The target was a DUF4178 domain-containing protein from Leptotrichiaceae. Its binding site brought together a helix, strands and several loops, forming a hydrophobic patch with polar and charged residues around it.

Target sequence: MQENIKIDMGIMSIFKMMKNVKKLYFKSQSLSNSCMDWNYMGIGTVELTLDYNKLYFSEEIILDNNAKYIDKKMWYFHDSFIEFYHYRNEKYEKIFEFSIRNNKFVLKEKYECQPDVYYGALSVLEDKIFFTMNIRGMRKDELLEYIYFPDDNMEQDS

Starting sequence of the 66-residue helical minibinder: VSPALERLVARAKERLERAPAEELSDIVTEYQYGIIALTDDEGEIRALFRRLAEALREVRRRRARQ

Predicted structure:
Amino acid sequence: MQENIKIDMGIMSIFKMMKNVKKLYFKSQSLSNSCMDWNYMGIGTVELTLDYNKLYFSEEIILDNNAKYIDKKMWYFHDSFIEFYHYRNEKYEKIFEFSIRNNKFVLKEKYECQPDVYYGALSVLEDKIFFTMNIRGMRKDELLEYIYFPDDNMEQDS
Amino acid sequence: VSPALERLVARAKERLERAPAEELSDIVTEYQYGIIALTDDEGEIRALFRRLAEALREVRRRRARQ
């Protein structure tokens, strides 16, 4: 009763991985209904800022067309769910909420950002975190994939 | 237990003493993540989680006597 851990073990596990993320792989792909031609691959780094149960990702990605892309994300950890925020217009805006069922992360609901709709997925495979977004709109049908790589050696030593 | 972890637990206790009852569980969750962020030692994590749970129970018990 008194020493029960309320944090879901799967959510605790992905937190332990995310706090050690240093690198990422990015891929975007325009699907058959897209007018955007967003077909890029990239590698990048994550600068992590940790505020208890909030993990801030400052990402810098170099794309295969040599463009530099900078993005800011925040992951907000609760006992039974994780919220995903994206930095835009000088603030972090909540985009997704993921719960866990049967050892899988489940998207609570799509995110509507007129005229577009966003779907997200989060998963863990071996030592990697997979985060995907599908953006659908009148001219868009885009798949964005992020693979995050924890670096336990650098975070555990000292 | 490192000085950083001891300071974190002490700060958690101070927050629990001052917070309204409906916020107490969320404070414990926040500080549990703070502990996990600073150490990977499972025995240390369990001991510190136990200390937070004891602190929460003590605050609730004292307030129930009002």

The starting binder engaged the site mainly through helix 2. Its Tyr33 lay among the target's Ile7, Phe15, Asn53, Phe77 and His78, while its Ile36 and Ala37 rested against the target helix that carries Phe15. In the following loop, binder Asp40 formed a salt bridge with target Lys19.

All structures and outcomes here were computed rather than measured, with each effect judged by comparing predicted interfaces. Every mutant was made from, and compared with, the best design up to that point, called the template.

## Mutant 1: I36Y

The helix 2 mutation I36Y ranked far lower than the starting design, which remained the template. Isoleucine had touched the target's Met12, Phe15 and Lys16. Tyrosine kept these neighbours and also reached target Ile7, so lost contacts did not explain the drop. A large, rigid ring with a polar tip may have fitted poorly against the target helix, since touching more residues need not mean fitting them better.

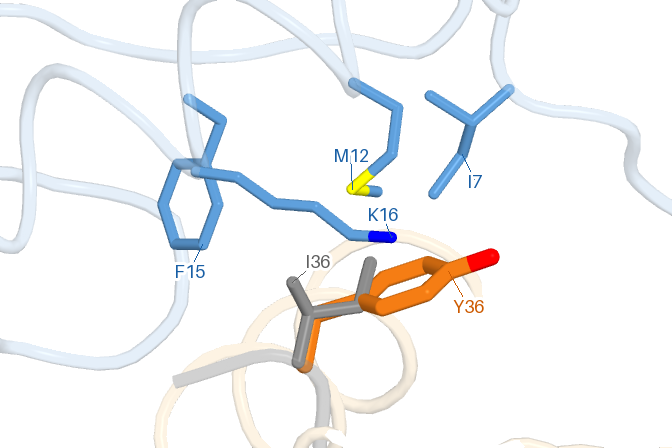
I36Y, with the old side chain in gray, the new one in orange, and target Ile7, Met12, Phe15 and Lys16 in blue. Throughout, dashed lines are the polar contacts of just the one model drawn; the text counts only contacts that most of the models share.

## Mutant 2: S25K, T29V, Q32M, Y33F

Together, S25K, T29V, Q32M and Y33F, all in helix 2, were predicted to strengthen binding, and this mutant became the template. Serine at position 25 had hydrogen-bonded to target Lys6, whereas lysine lay along target Ile5 and formed a salt bridge with Asp79. Valine at 29 gave up threonine's hydrogen bond to that aspartate but stayed against it and also touched target His78. Methionine at 32 met target Ile5 as well as Ile7, glutamine's earlier partner.

At position 33, phenylalanine lost tyrosine's hydrogen bond to the backbone of target His78, yet kept the ring's surroundings and added target Ile11. Elsewhere in the binder, Val28 gained a contact with target Ile5 and Phe49 lost its own. A more hydrophobic helix face with a charge pair at its edge plausibly suited the site, although no single mutation could be credited.

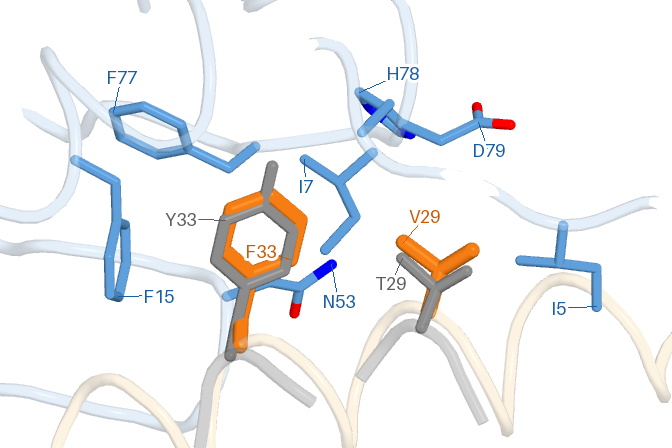
Y33F and T29V with target Ile5, Ile7, Phe15, Asn53, Phe77, His78 and Asp79.

## Mutant 3: K25V, I36E, R50F, A53R

Combining K25V and I36E in helix 2 with R50F and A53R in helix 3 gave a much lower rank, and none was kept. Valine at 25 still touched target Ile5 but could not pair with Asp79. Glutamate at 36 stayed on target Met12, formed a salt bridge with Lys16 and made a backbone hydrogen bond to Lys19, but left Phe15. Arginine at 53 newly hydrogen-bonded to the backbone of target Ile5, while position 50 had no consistent partner before or after. The new polar bonds may not have repaid the lost charge pair and hydrophobic contact.

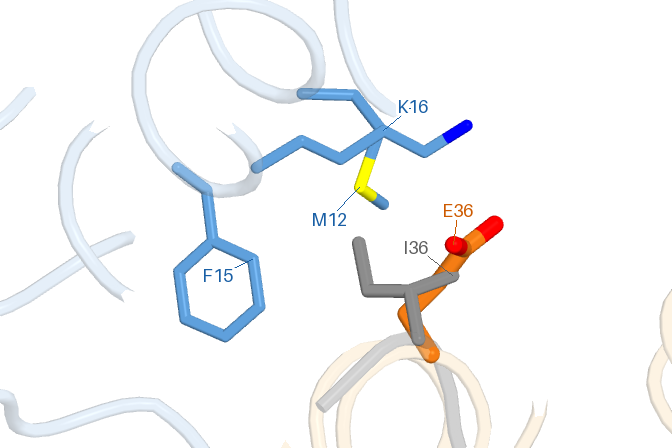
I36E beside target Met12, Phe15 and Lys16.

## Mutant 4: F33L

On its own, F33L was predicted to weaken binding greatly, so the template kept phenylalanine. Leucine still reached the target's Ile7, Phe15, Asn53 and Phe77, but no longer Ile11 or His78. Both side chains are hydrophobic, which suggested that this pocket also depended on the size and flat shape of an aromatic ring.

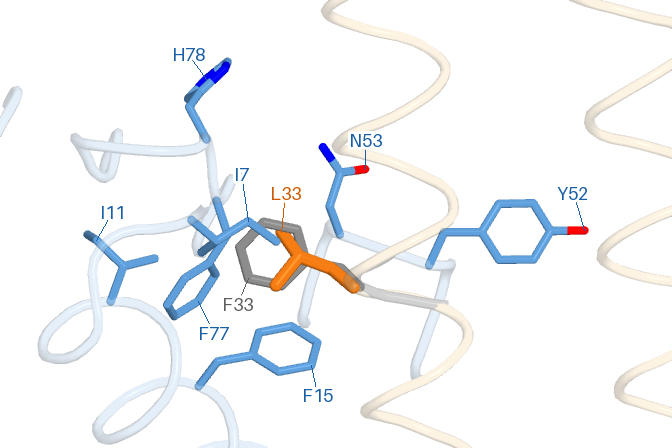
F33L among target Ile7, Ile11, Phe15, Tyr52, Asn53, Phe77 and His78.

## Mutant 5: E30H

With E30H in helix 2, the design ranked lower and was set aside. Glutamate had rested against Tyr52 and Asn53 in a target loop. Histidine stayed against the tyrosine and hydrogen-bonded to the asparagine. These contacts offered no clear reason for the decline, though losing the negative charge or the flexibility of glutamate may have mattered.

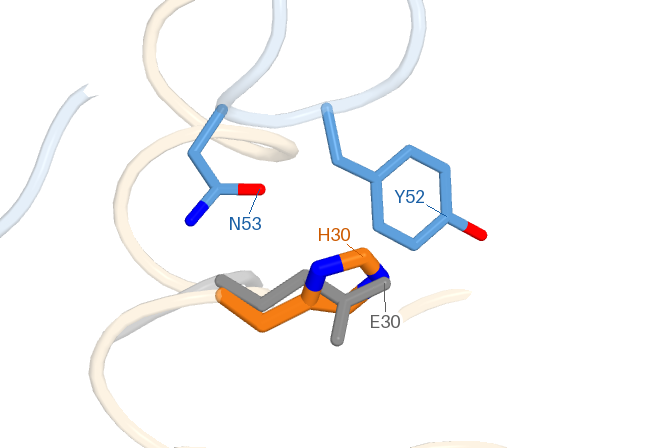
E30H next to target Tyr52 and Asn53.

## Mutant 6: Y31L, F33K, E42D, A53L

The mutant carrying Y31L and F33K in helix 2 and E42D and A53L in helix 3 ranked far below the template and was dropped. It could not be placed reliably on the target, so its contacts were unknown. In the template, binder Tyr31 had touched target Tyr52, binder Glu42 had paired with target Lys16, and binder Ala53 had lacked a regular partner. Putting a charge into the largely nonpolar pocket of binder Phe33 was a likely cost, but it could not be separated from the other changes.

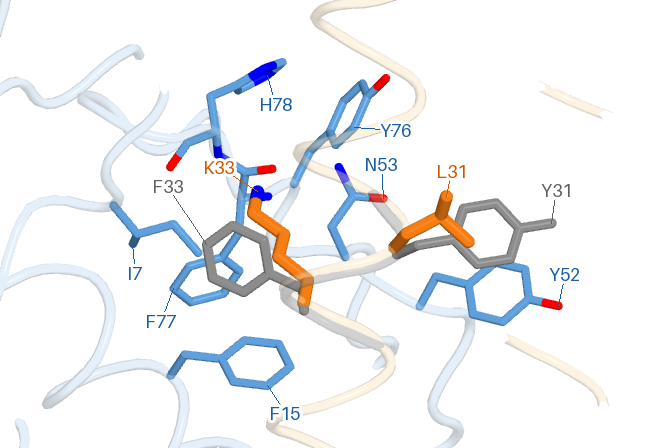
F33K and Y31L, with the mutant laid onto the template's pose near target Ile7, Phe15, Tyr52, Asn53, Phe77 and His78.

## Mutant 7: V29A, Y31F, F33K, I36Y

The helix 2 mutations V29A, Y31F, F33K and I36Y left the rank about the same, and the template was retained. The binder, however, adopted a different pose. Position 29 moved from target His78 and Asp79 to Tyr25, and position 31 lost its hold on target Tyr52. Lysine at 33 lay outside the former pocket, against target Lys128 and Phe149, with a hydrogen bond to the backbone of Glu126. Tyrosine at 36 met target Lys23 and Phe149 and hydrogen-bonded to the backbone of Leu24.

The similar rank therefore described another interface. It gave no evidence that the original site tolerated lysine at 33 or tyrosine at 36.

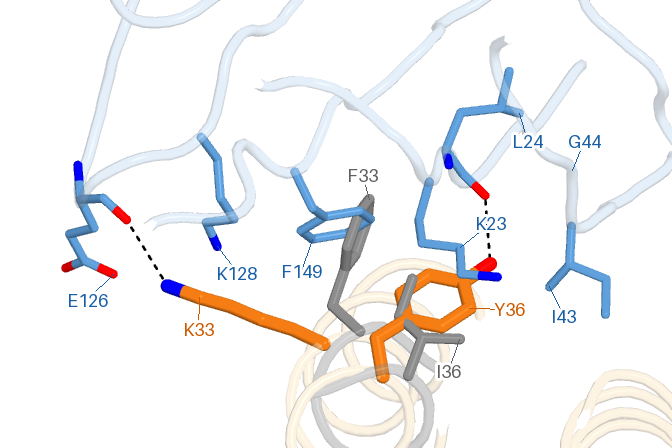
F33K and I36Y, with the template laid onto the new pose near target Lys23, Leu24, Glu126, Lys128 and Phe149.

## Mutant 8: I36L

I36L ranked higher and was carried forward in a new template. Like isoleucine, leucine sat against target Met12 and Phe15, and the residue now also made a backbone hydrogen bond to target Lys19. The two side chains are isomers, but leucine branches one carbon farther from the main chain and generally favors helices more. That difference may have let the end of helix 2 settle better against the target while preserving the hydrophobic contact.

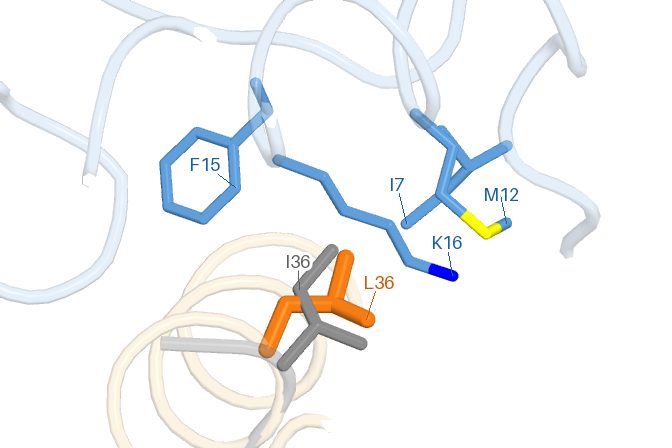
I36L with target Ile7, Met12, Phe15 and Lys16.

## Mutant 9: V28I, M32L, E42D, L56A

Weaker binding was predicted for V28I and M32L in helix 2 combined with E42D and L56A in helix 3, so the template stood. Binder positions 28, 32 and 42 kept their respective target partners, Ile5, Ile7 and Lys16. Alanine at 56 lost leucine's marginal contact with target Ile5, and the template's hydrogen bond from binder Arg57 to target Asn4 disappeared. Small changes in shape and reach may together have loosened the fit along the target's N-terminal loop.

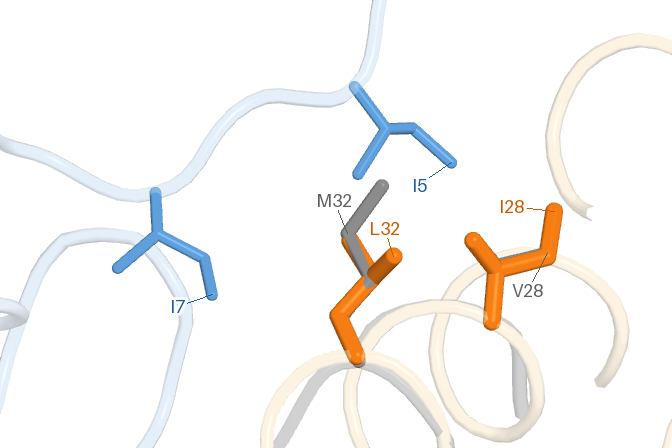
M32L and V28I beside target Ile5 and Ile7.

## Mutant 10: K25N, F33M, T39Y, D40N

The rank fell sharply with K25N and F33M in helix 2 plus T39Y and D40N in the following loop, and all were discarded. No dependable binding arrangement emerged. Neutral asparagines at 25 and 40 could not reproduce the salt bridges to target Asp79 and Lys19, and methionine removed the ring at 33. Tyrosine added bulk at 39, where threonine had only grazed target Lys19. Any of these changes could have contributed.

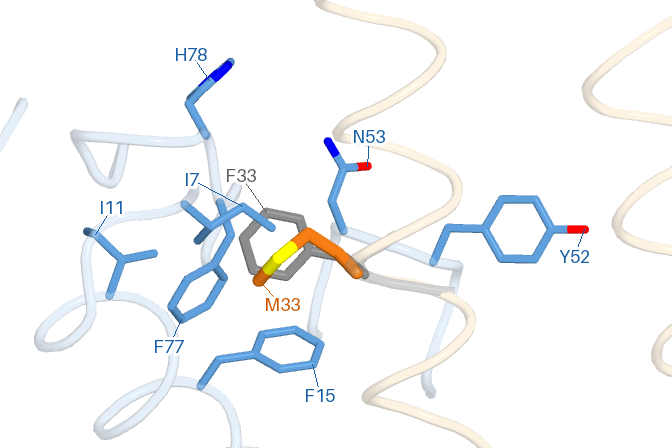
F33M with target Ile7, Ile11, Phe15, Tyr52, Asn53, Phe77 and His78.

## Mutant 11: F33D

F33D was predicted to weaken binding severely and was not adopted. This mutation alone left the binder's placement uncertain. Aspartate is short, charged and costly to remove from water, so it probably could not stand in for a ring lying among the target's Ile7, Ile11, Phe15 and Phe77.

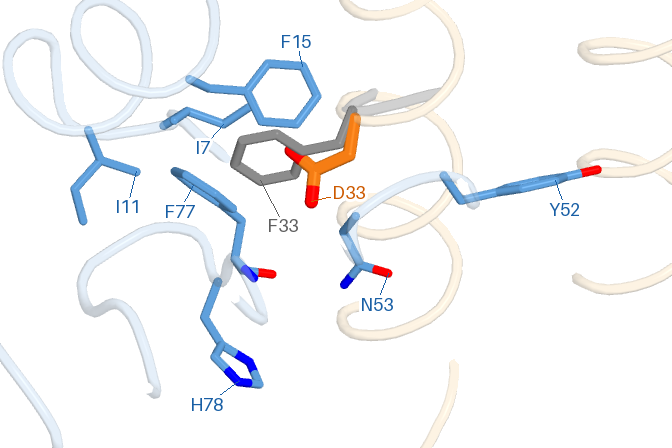
F33D, with the mutant laid onto the template's pose among target Ile7, Ile11, Phe15, Asn53, Phe77 and His78.

## Mutant 12: V29M

After V29M, the design ranked far lower, and valine stayed in the template. Methionine touched the same target residues, His78 and Asp79, but binder Lys25, one helical turn away, lost its salt bridge to Asp79. The longer side chain may have crowded that pair apart, an example of how a mutation can act through a neighbour.

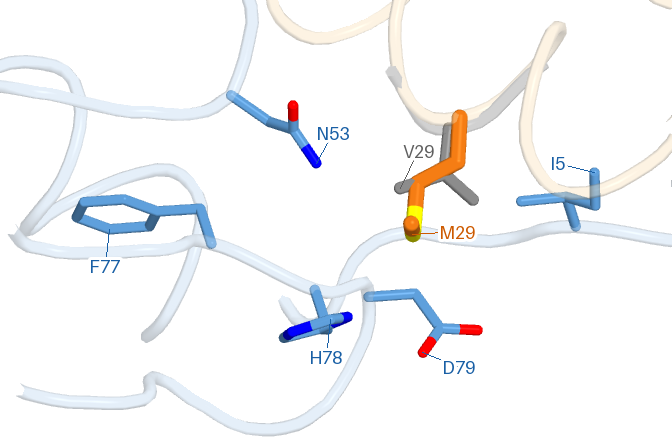
V29M near target Ile5, Asn53, Phe77, His78 and Asp79.

## Mutant 13: L56F

Predicted binding was essentially unchanged by L56F in helix 3, and the mutation was not retained. Phenylalanine rested against target Ile5, which leucine had only brushed, while binder Arg57 lost its hydrogen bond to target Asn4. The gain and loss may have offset each other, or both may have mattered little.

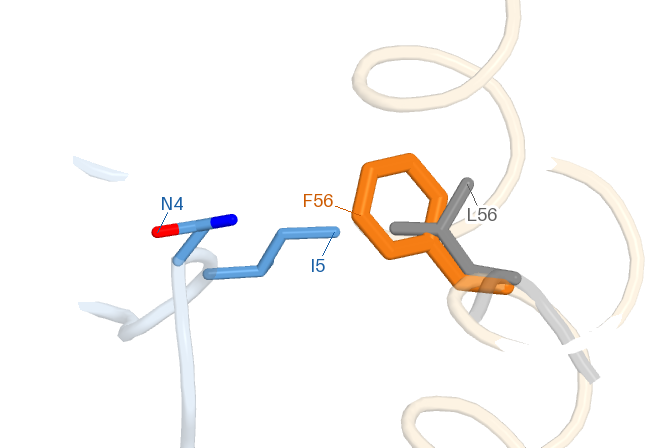
L56F next to target Asn4 and Ile5.

## Mutant 14: E30N, G34F, A53Q, R57Y

E30N and G34F in helix 2, together with A53Q and R57Y in helix 3, ranked much lower and left the template in place. Asparagine at 30 stayed against target Tyr52 and hydrogen-bonded to Asn53, as histidine had in mutant 5. Phenylalanine at 34 leaned on target Leu50 and Tyr52, where glycine had scarcely reached the tyrosine. Glutamine at 53 gained a hydrogen bond to the backbone of target Ile5, and tyrosine at 57 took over arginine's bond to target Asn4.

The contacts alone did not account for the fall. One possibility was that glycine had allowed a close approach of helix 2 that a bulky ring hindered.

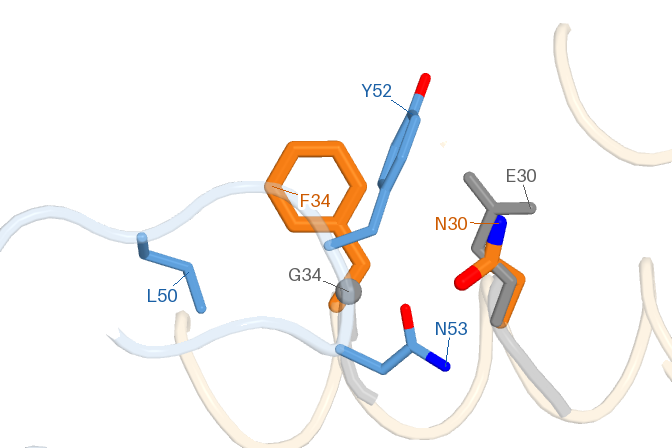
E30N and G34F with target Leu50, Tyr52 and Asn53.

## Mutant 15: M32Y

The M32Y mutant ranked about level with the template, which kept methionine. In this template, methionine touched only target Ile7, whereas tyrosine reached Ile5 as well. This helix 2 position apparently had room for a ring beside the target loop, but the added contact brought no clear predicted benefit.

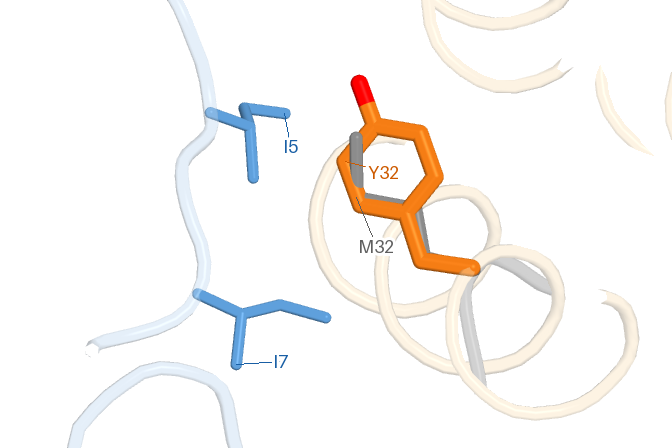
M32Y beside target Ile5 and Ile7.

## Mutant 16: K25R, V29I, M32K, F33L

As a group, K25R, V29I, M32K and F33L in helix 2 were predicted to weaken binding greatly, and none was carried forward. Arginine at 25 preserved the contact with target Ile5 and the salt bridge to Asp79. Isoleucine at 29 stayed on target Asp79 but exchanged His78 for Ile5. Lysine at 32 remained against target Ile7 and hydrogen-bonded to the backbone of Ile5.

Leucine at 33 again failed to reach target Ile11 and His78. In helix 3, binder Phe49 and Arg57 also lost their respective target partners, Ile7 and Asn4. Since F33L alone had caused a large drop, it could have been enough here, and the accompanying mutations did not rescue it.

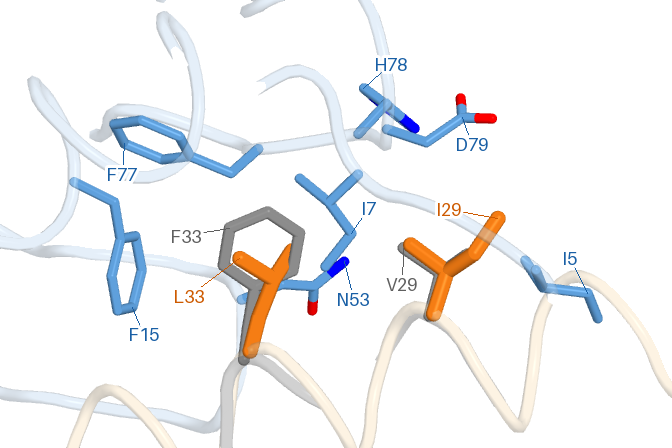
F33L and V29I among target Ile5, Ile7, Phe15, Asn53, Phe77, His78 and Asp79.

## The final design and the target's preferences

The best design overall was mutant 8, which carried S25K, T29V, Q32M, Y33F and I36L. It ranked higher than the starting design, and its interface was predicted with confidence.

Final sequence: VSPALERLVARAKERLERAPAEELKDIVVEYMFGILALTDDEGEIRALFRRLAEALREVRRRRARQ

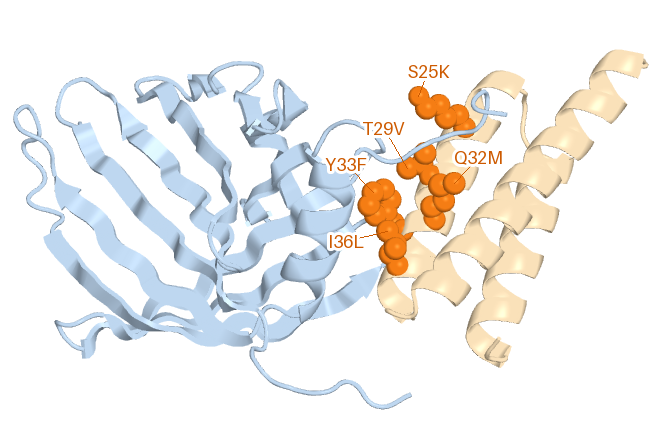
The final complex, with the target in pale blue, the binder in pale orange and the side chains changed from the start as orange spheres.

The predictions favored a hydrophobic face on binder helix 2, centred on Phe33 in the pocket formed by target Ile7, Ile11, Phe15, Asn53, Phe77 and His78. Leucine was the preferred residue tried at 36, against target Met12 and Phe15. Compact valine suited 29, while 32 accepted methionine or tyrosine. Binder Val28, Tyr31 and Ala37 completed the face, though none was tested alone, and glutamate was favored over histidine at 30.

Around this core, the best design paired binder Lys25, Asp40 and Glu42 with target Asp79, Lys19 and Lys16, respectively, and binder Arg57 hydrogen-bonded to target Asn4. The separate value of these polar links was not established.

At this site, the predictions argued against a smaller aliphatic or charged residue at 33, tyrosine at 36 and methionine at 29. Glutamate at 36 and bulk at 34 were also suspect, although they were tried only alongside other mutations. Overall, the predictions favored side chains whose shape matched the hydrophobic patch and left the surrounding salt bridges intact, and extra contacts alone were no guarantee of a higher rank.